The target is a PEGA domain-containing protein from a Verrucomicrobiales bacterium, possibly a single domain of it. Its binding site lies along a helix near the start of the chain and takes in nearby loops and strands.

Target sequence: MILSLTEQEQLDLYRFLAELGKAGPFDATKTGVARTWRLLPGTHRVEQYGIEKIVQEGFEKKWSNHVLGAGNNAGWKLLPARVNGDLPAEDITELTAVGRHVGLVHVFAGTHFEKQKAGNVTFKLPAGVKADAWIDGKPLGRANAFTAEVVAGKHRMVLRLDAKALPKALRLESDSVVFLNE

Starting binder, a three-helix miniprotein of 63 residues: ENQMLRDFDASLQAQPPDAALKARLERGRPELVEFARDRGLEQNPIIQEAFSIIDRHIRRASQ

Backbone model:
């Protein structure tokens, strides 16, 4: 068979070309930033389902439309960040249809990271941006920066954003973890 | 995969062929070289087509 791209190589190239194809600054060199996000529209029905369940269940979980009210394709939706590591509000809005869903209150944004050795992890959002956060379903509260202690291995982080006050760009940085492209 | 390349080409085609487009593509081209080298994809036909698209639009923006 003639050479093809693996799924990861396709995603990486897609991210590169999507950023290069749009007007504005181009910066492919940032490390220590989350690049693979999964988004879930936080309708009133999502809130009634239970935030504890939402943040504890994996991003593969699908729900019926009447449970989450997110249309026929209810569930977490993949959204790659731009190559520079920013996830612009425009991209979030396009994917989640913020403003077209009756009762949309929040947007949940999830990502995976790995910690090689048990210990403290730290995360930062852009200046002036606050969000509620969870790691593996454990609440961290509402802040601009987060510290937690985790065991070695793969972990799941979820942010809850106000749908009517999305940051200009979502960006999650850490120099204590490896963000995964899962 | 070909849809990704067609979408990329279309997004560049929709932009005016001006100095800003040229500068962005000239900034991005060495980054794609590095992307390909880091992953062992220098000879991959999809990567070569991405280079071809970039080079065509640099020429278009240089006229």
């Amino acid at each position: 068979m003639i050479l093809s791209l693996t799924e990861q190589e396709q995603l990486d190239l897609y991210r590169f070309l999507a950023e290069l194809g749009k007007a504005g600054p181009f910066d492919a060199t940032k490390t220590g930033v989350a690049r693979t996000w999964r988004l879930l529209p936080g309708t009133h029905r999502v809130e009634q389902y239970g935030i504890e369940k939402i943040v504890q269940e994996g991003f593969e979980k699908k729900w019926s439309n009447h449970v989450l009210g997110a249309g026929n394709n209810a569930g977490w939706k993949l959204l790659p960040a731009r190559v520079n590591g920013d996830l612009p509000a425009e991209d979030i809005t396009e994917l989640t249809a913020v403003g077209r869903h009756v009762g949309l209150v929040h947007v949940f944004a999830g990502t995976h990271f790995e910690k090689q050795k048990a210990g403290n992890v730290t995360f930062k959002l852009p200046a002036g941006v606050k969000a509620d956060a969870w790691i593996d379903g454990k609440p961290l509260g509402r802040a601009n920066a987060f510290t937690a202690e985790v065991v070695a291995g793969k972990h799941r982080m979820v942010l809850r954003l106000d749908a009517k006050a999305l940051p200009k760009a979502l960006r999650l940085e850490s120099d204590s973890v490896v963000f995964l492209n899962e | 995969e070909n849809q990704m390349l067609r979408d990329f080409d279309a997004s560049l085609q929709a932009q005016p062929p001006d100095a800003a487009l040229k500068a962005r593509l000239e900034r991005g081209r060495p980054e794609l070289v590095e992307f390909a080298r880091d992953r062992g994809l220098e000879q991959n036909p999809i990567i070569q087509e991405a280079f071809s698209i970039i080079d065509r639009h640099i020429r278009r923006a240089s006229q």

Nothing here is measured at the bench: every structure and every effect on binding is predicted. Each round makes swaps in the binder and compares the variant with the parent sequence, the best design up to that point.

## Round 1: Ile47Pro

Ile47, in the binder's third helix, rests against the target's Leu13. Does Ile47Pro give the target a stronger partner than the parent sequence?

No, a weaker one is predicted, with no reliable placement on the target. Proline lacks the backbone NH that helices use for hydrogen bonding, so it probably disturbs this one.

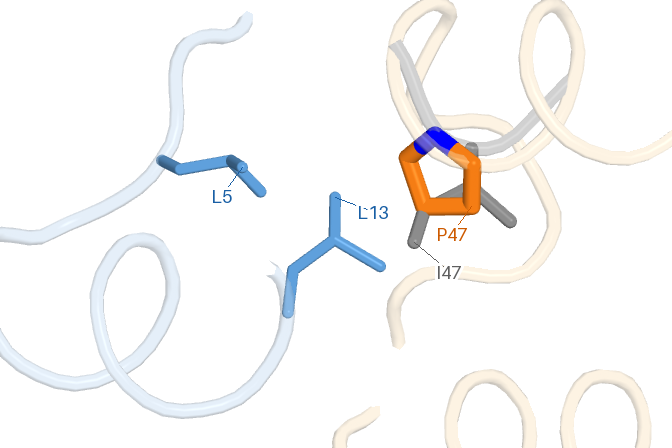
Ile47Pro near target Leu5 and Leu13, with the old side chain gray, the new one orange and target residues blue. These views use one predicted model apiece and draw its polar contacts as dashes; the description keeps to bonds found in a majority of the models.

## Round 2: Ala20Val and Leu41Glu

The binder's Ala20, in helix two, has no lasting target contact, while Leu41, in a loop, touches target Leu5 and Glu9. Do Ala20Val and Leu41Glu reduce affinity?

No, they raise predicted affinity, and both stay. The binder shifts: Val20 meets target Leu78, Asn181 and Glu182, and binder Ala23 and Arg24 reach target Pro80. Glu41 touches target Ser4 and Leu5. The added surface may outweigh both the repulsion between Glu41 and target Glu9 and the loss of binder Arg39's salt bridge to target Asp12, though neither swap is tested alone.

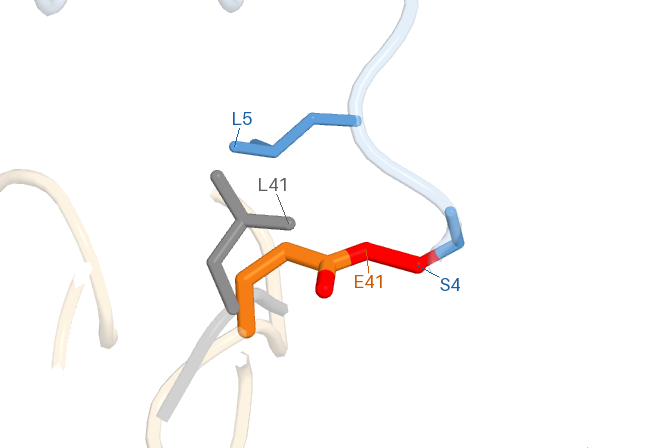
Leu41Glu beside target Ser4 and Leu5.

## Round 3: Pro45Arg

Pro45, early in the binder's third helix, makes no persistent target contact. What is the effect of Pro45Arg on binding?

Strongly negative, by prediction, and no dependable binding arrangement emerges. Contacts don't explain this; perhaps proline's rigidity helps start the helix.

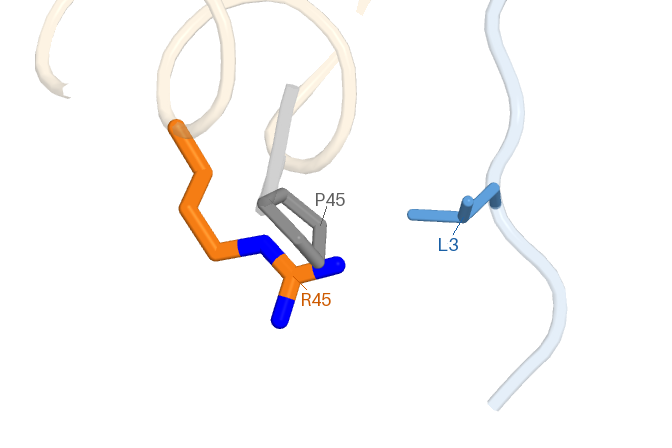
Pro45Arg near target Leu3.

## Round 4: Phe8Glu

Phe8, in the binder's first helix, covers target Leu17, Leu20 and Gly21. How does the Phe8Glu variant bind compared with the parent sequence?

More weakly, in the model. Glu8 touches target Leu17 and Ala18 but misses Leu20 and Gly21. A carboxylate is probably a poor substitute for a ring on this greasy patch.

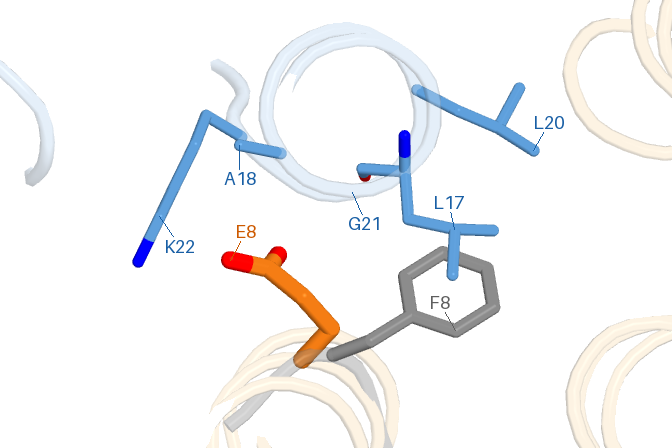
Phe8Glu with target Leu17, Ala18, Leu20 and Gly21.

## Round 5: Glu31Leu and Asn44Glu

Glu31, in the binder's second helix, touches target Phe16, forms a salt bridge with Arg82 and hydrogen-bonds to Val83's backbone. Binder Asn44, in a loop, grazes target Leu3, Ser4 and Leu5. Do Glu31Leu and Asn44Glu make a stronger partner?

No, a far weaker one is predicted, and its position is uncertain. Leucine cannot supply either polar bond, a plausible cause, although Glu44 may contribute.

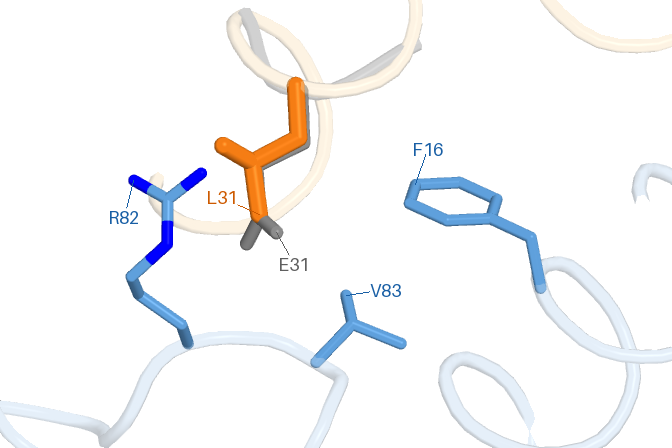
Glu31Leu with target Phe16, Arg82 and Val83.

## Round 6: Asn44Met

The binder's Asn44 only brushes the target's Leu3 to Leu5 stretch. Does Asn44Met alone reduce affinity?

Yes, predicted affinity falls. Met44 lies against target Leu3 and Ser4, and binder Ile46 and Ile47 rearrange their contacts. That hardly explains the loss, but asparagine may suit the loop's shape better.

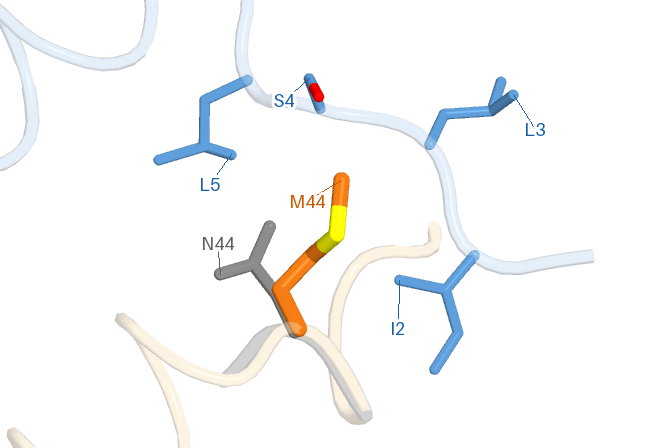
Asn44Met beside target Ile2, Leu3, Ser4 and Leu5.

## Round 7: Ala19Glu and Leu32Ile

In the binder's second helix, Ala19 skims target Leu78 and Leu32 leans on target Phe16. What do Ala19Glu and Leu32Ile do to binding?

The computed effect is positive, and both join the parent sequence. Ile32 keeps the Phe16 contact, while Glu19 grazes target Arg38 and Leu78. Attraction to Arg38 or a better fit at Phe16 could be responsible; the round cannot separate them.

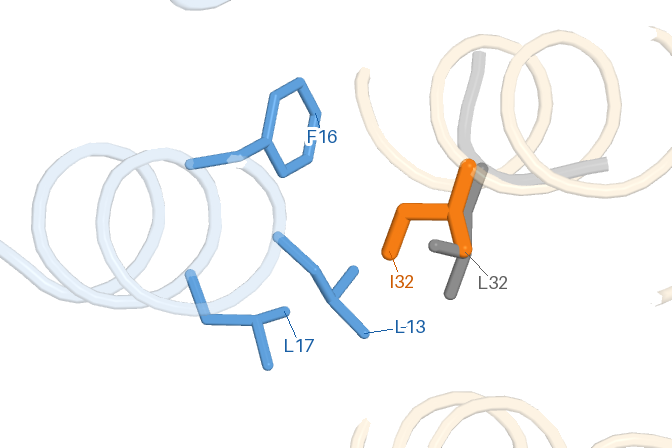
Leu32Ile with target Leu13, Phe16 and Leu17.

## Round 8: Phe8Leu and Phe35Val

The binder's Phe8 sits on target Leu17, Leu20 and Gly21, and Phe35, in helix two, on target Glu9 and Leu13. How does a variant with Phe8Leu and Phe35Val bind?

Far more weakly, the prediction says, and without a trustworthy position. Both replacements are hydrophobic but smaller, so bulk likely matters at one site or both.

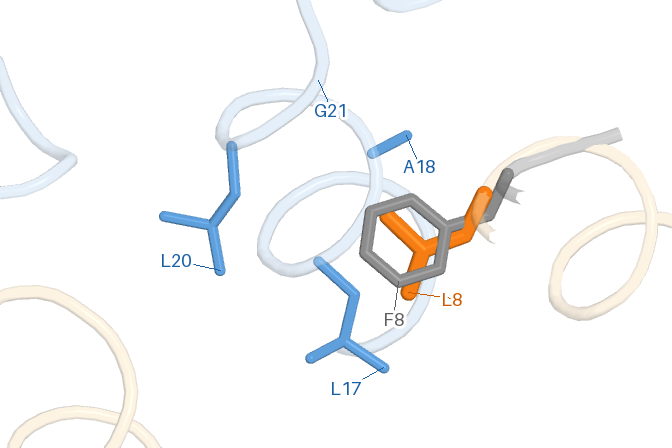
Phe8Leu with target Leu17, Ala18, Leu20 and Gly21.

## Round 9: Gln15Ile

Gln15, in the binder's first connecting loop, hydrogen-bonds to the backbone of target Gly21 and touches target Ala23. Does Gln15Ile give a stronger partner?

No, a much weaker one in the model. Ile15 touches target Gly21 and Lys22, but its side chain cannot hydrogen-bond, which probably accounts for part of the drop. Binder Arg24 also loses its bond to target Lys22.

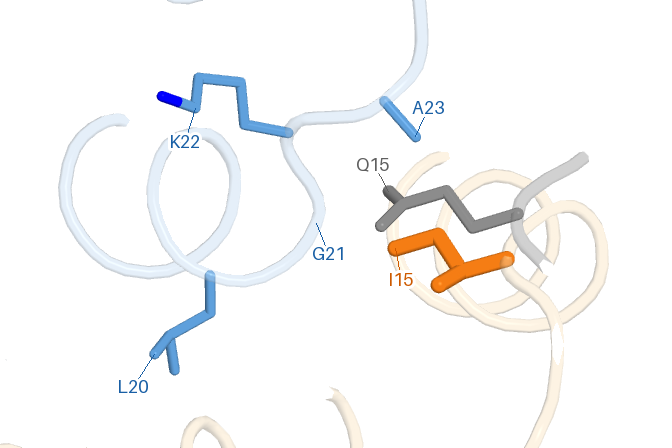
Gln15Ile with target Gly21, Lys22 and Ala23.

## Round 10: Glu31Met and Pro45Phe

The binder's Glu31 contacts target Phe16 and bonds to Arg82 and Val83, while Pro45 now touches target Leu3. Do Glu31Met and Pro45Phe reduce affinity?

Yes, predicted affinity drops sharply. Met31 lies on target Phe16 and Phe26 without the polar bonds, and Phe45 finds no stable contact. Losing either the glutamate or the proline could explain it.

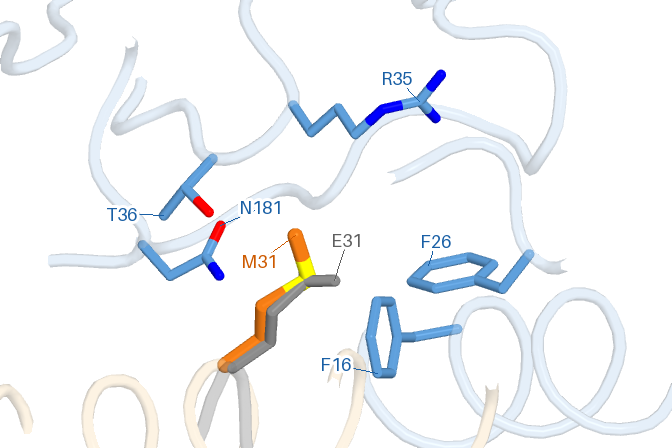
Glu31Met with target Phe16 and Phe26.

## Round 11: Ala23Phe

Ala23, in the binder's second helix, nestles against target Leu78 and Pro80. What is the effect of Ala23Phe?

Strongly negative in the calculation, which cannot place the binder with confidence. The ring is probably too large for a gap that a methyl group fills.

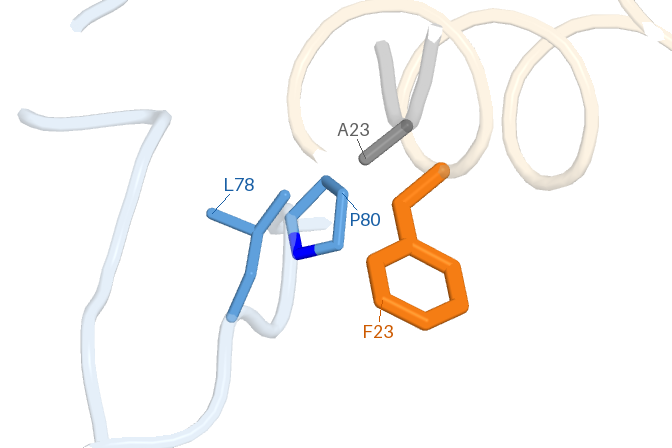
Ala23Phe with target Leu78 and Pro80.

## Round 12: Leu25Ala and Ile32Pro

Along the binder's second helix, Leu25 meets target Leu20 and Ile32 meets target Phe16. How does the variant with Leu25Ala and Ile32Pro compare?

It is expected to bind much more weakly, with no settled position. Alanine removes hydrophobic bulk and proline may kink the helix; either could suffice.

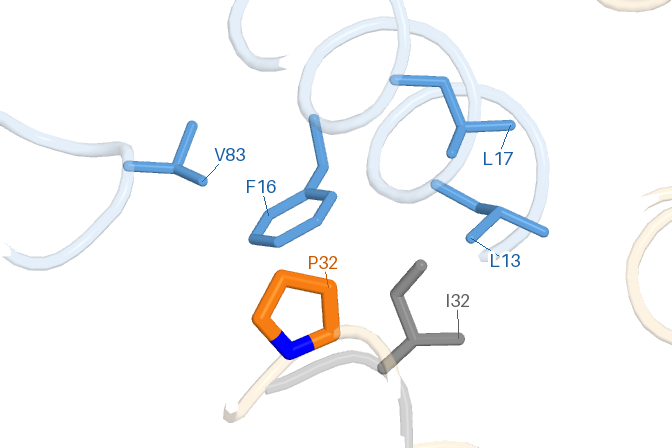
Ile32Pro with target Leu13, Phe16, Leu17 and Val83.

## Round 13: Gln15Lys

The binder's Gln15 bonds to target Gly21 and touches target Ala23. Does Gln15Lys make a stronger partner?

No, a weaker one is predicted. Lys15 keeps the Gly21 hydrogen bond, perhaps why it costs less than isoleucine. Both replacements lose the Ala23 contact, suggesting that glutamine's shape also matters.

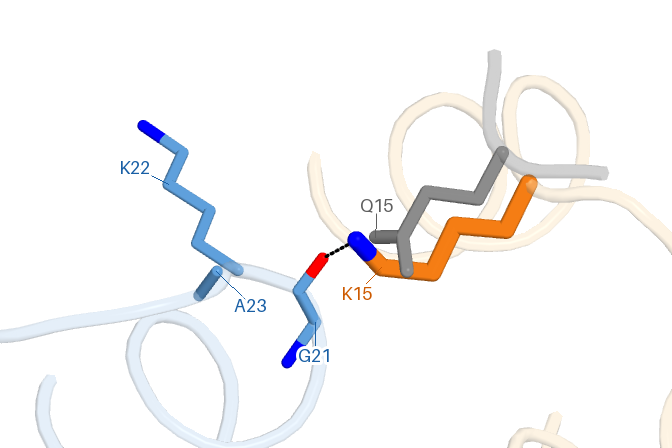
Gln15Lys with target Gly21, Lys22 and Ala23.

## Round 14: Arg24Ala

Arg24, in the binder's second helix, hydrogen-bonds to the backbone of target Leu20 and Lys22 and touches Pro80 and Asn181. Does Arg24Ala reduce affinity?

Yes, greatly, according to the model. Ala24 scarcely reaches target Leu20 and Pro80. The likely cost is losing both the hydrogen bonds and the long side chain's packing.

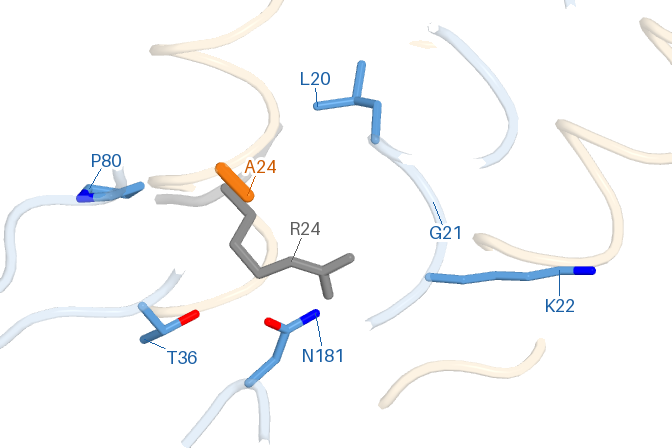
Arg24Ala with target Leu20, Lys22, Pro80 and Asn181.

## Round 15: Pro30Glu

Pro30 sits within the binder's second helix, with no regular target contact. What does Pro30Glu do to binding?

The predicted effect is positive, and the swap is kept. Glu30 has no regular contact either, so the interface doesn't explain the gain. Removing a mid-helix proline may steady the helix.

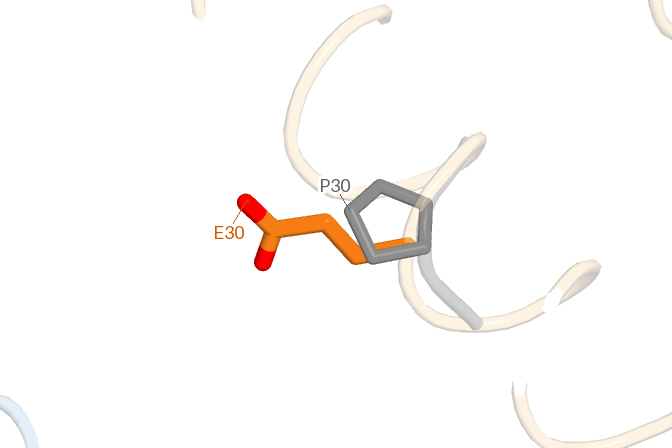
Pro30Glu, with no target residue close enough to draw.

## Round 16: Arg27Lys

Arg27, in the binder's second helix, touches target Pro80 and Ala81, hydrogen-bonds to Pro80's backbone and forms a salt bridge with Asp91. How does the Arg27Lys variant bind?

More tightly, by prediction, so it becomes the parent sequence. Lys27 retains the Pro80 packing and the salt bridge but gives up the other contacts. Positive charge may be what counts, though the contacts leave lysine's advantage unexplained.

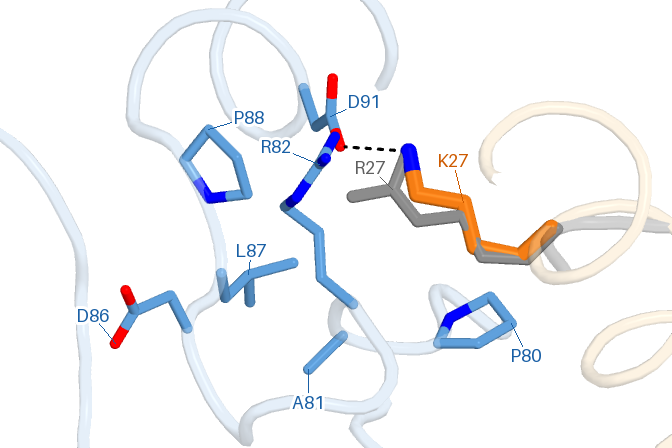
Arg27Lys with target Pro80, Ala81 and Asp91.

## Round 17: Arg24Phe

The binder's Arg24 bonds to the backbone of target Leu20 and Lys22 and touches Asn181. Does Arg24Phe give a stronger partner?

No, the modelled partner is weaker. Phe24 touches target Ala23, Arg35, Thr36, Pro80 and Asn181 but loses both hydrogen bonds. Given alanine's larger drop, bulk seems to compensate only partly.

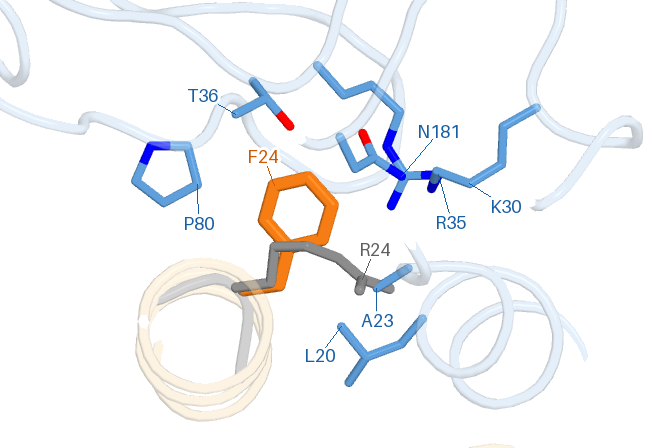
Arg24Phe with target Leu20, Ala23, Arg35, Thr36, Pro80 and Asn181.

## What does this target want?

The best design comes from round 16 and carries Ala19Glu, Ala20Val, Arg27Lys, Pro30Glu, Leu32Ile and Leu41Glu. It is predicted to bind far better than the starting binder, with a confidently modelled interface.

Final sequence: ENQMLRDFDASLQAQPPDEVLKARLEKGREEIVEFARDRGEEQNPIIQEAFSIIDRHIRRASQ

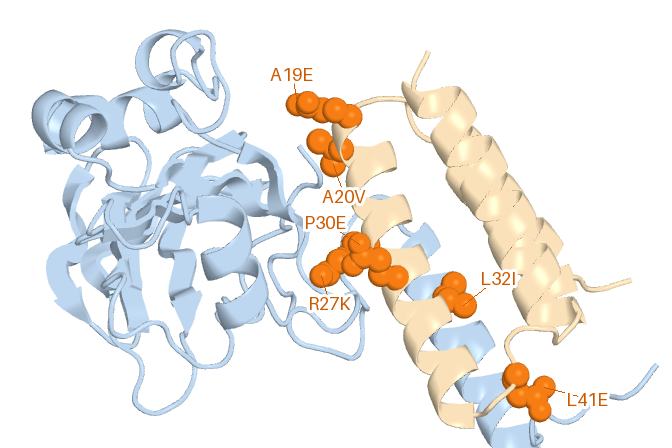
The final complex, with the target pale blue, the binder pale orange and side chains that differ from the start as orange spheres.

The predictions favor hydrophobic cover for the target's helix, supplied by binder Phe8, Leu25, Ile32 and Phe35 over target Leu13, Phe16, Leu17 and Leu20. Where that helix ends, they favor hydrogen-bond donors, binder Gln15 and Arg24, for the target's backbone. Near target Leu78, compact side chains such as binder Val20 and Ala23 appear to fit.

Around these, the final model pairs opposite charges: binder Glu19 with target Arg38, Lys27 with Asp91, Glu31 and Glu34 with Arg82, and Arg39 with Glu9. None of those pairings is tested in isolation.

The predictions argue against an acid at binder position 8, a large ring at 23, hydrophobic replacements for Gln15 or Arg24, and proline inside the helices. They favor leaving Asn44 and Pro45 in place, however little those residues touch the target.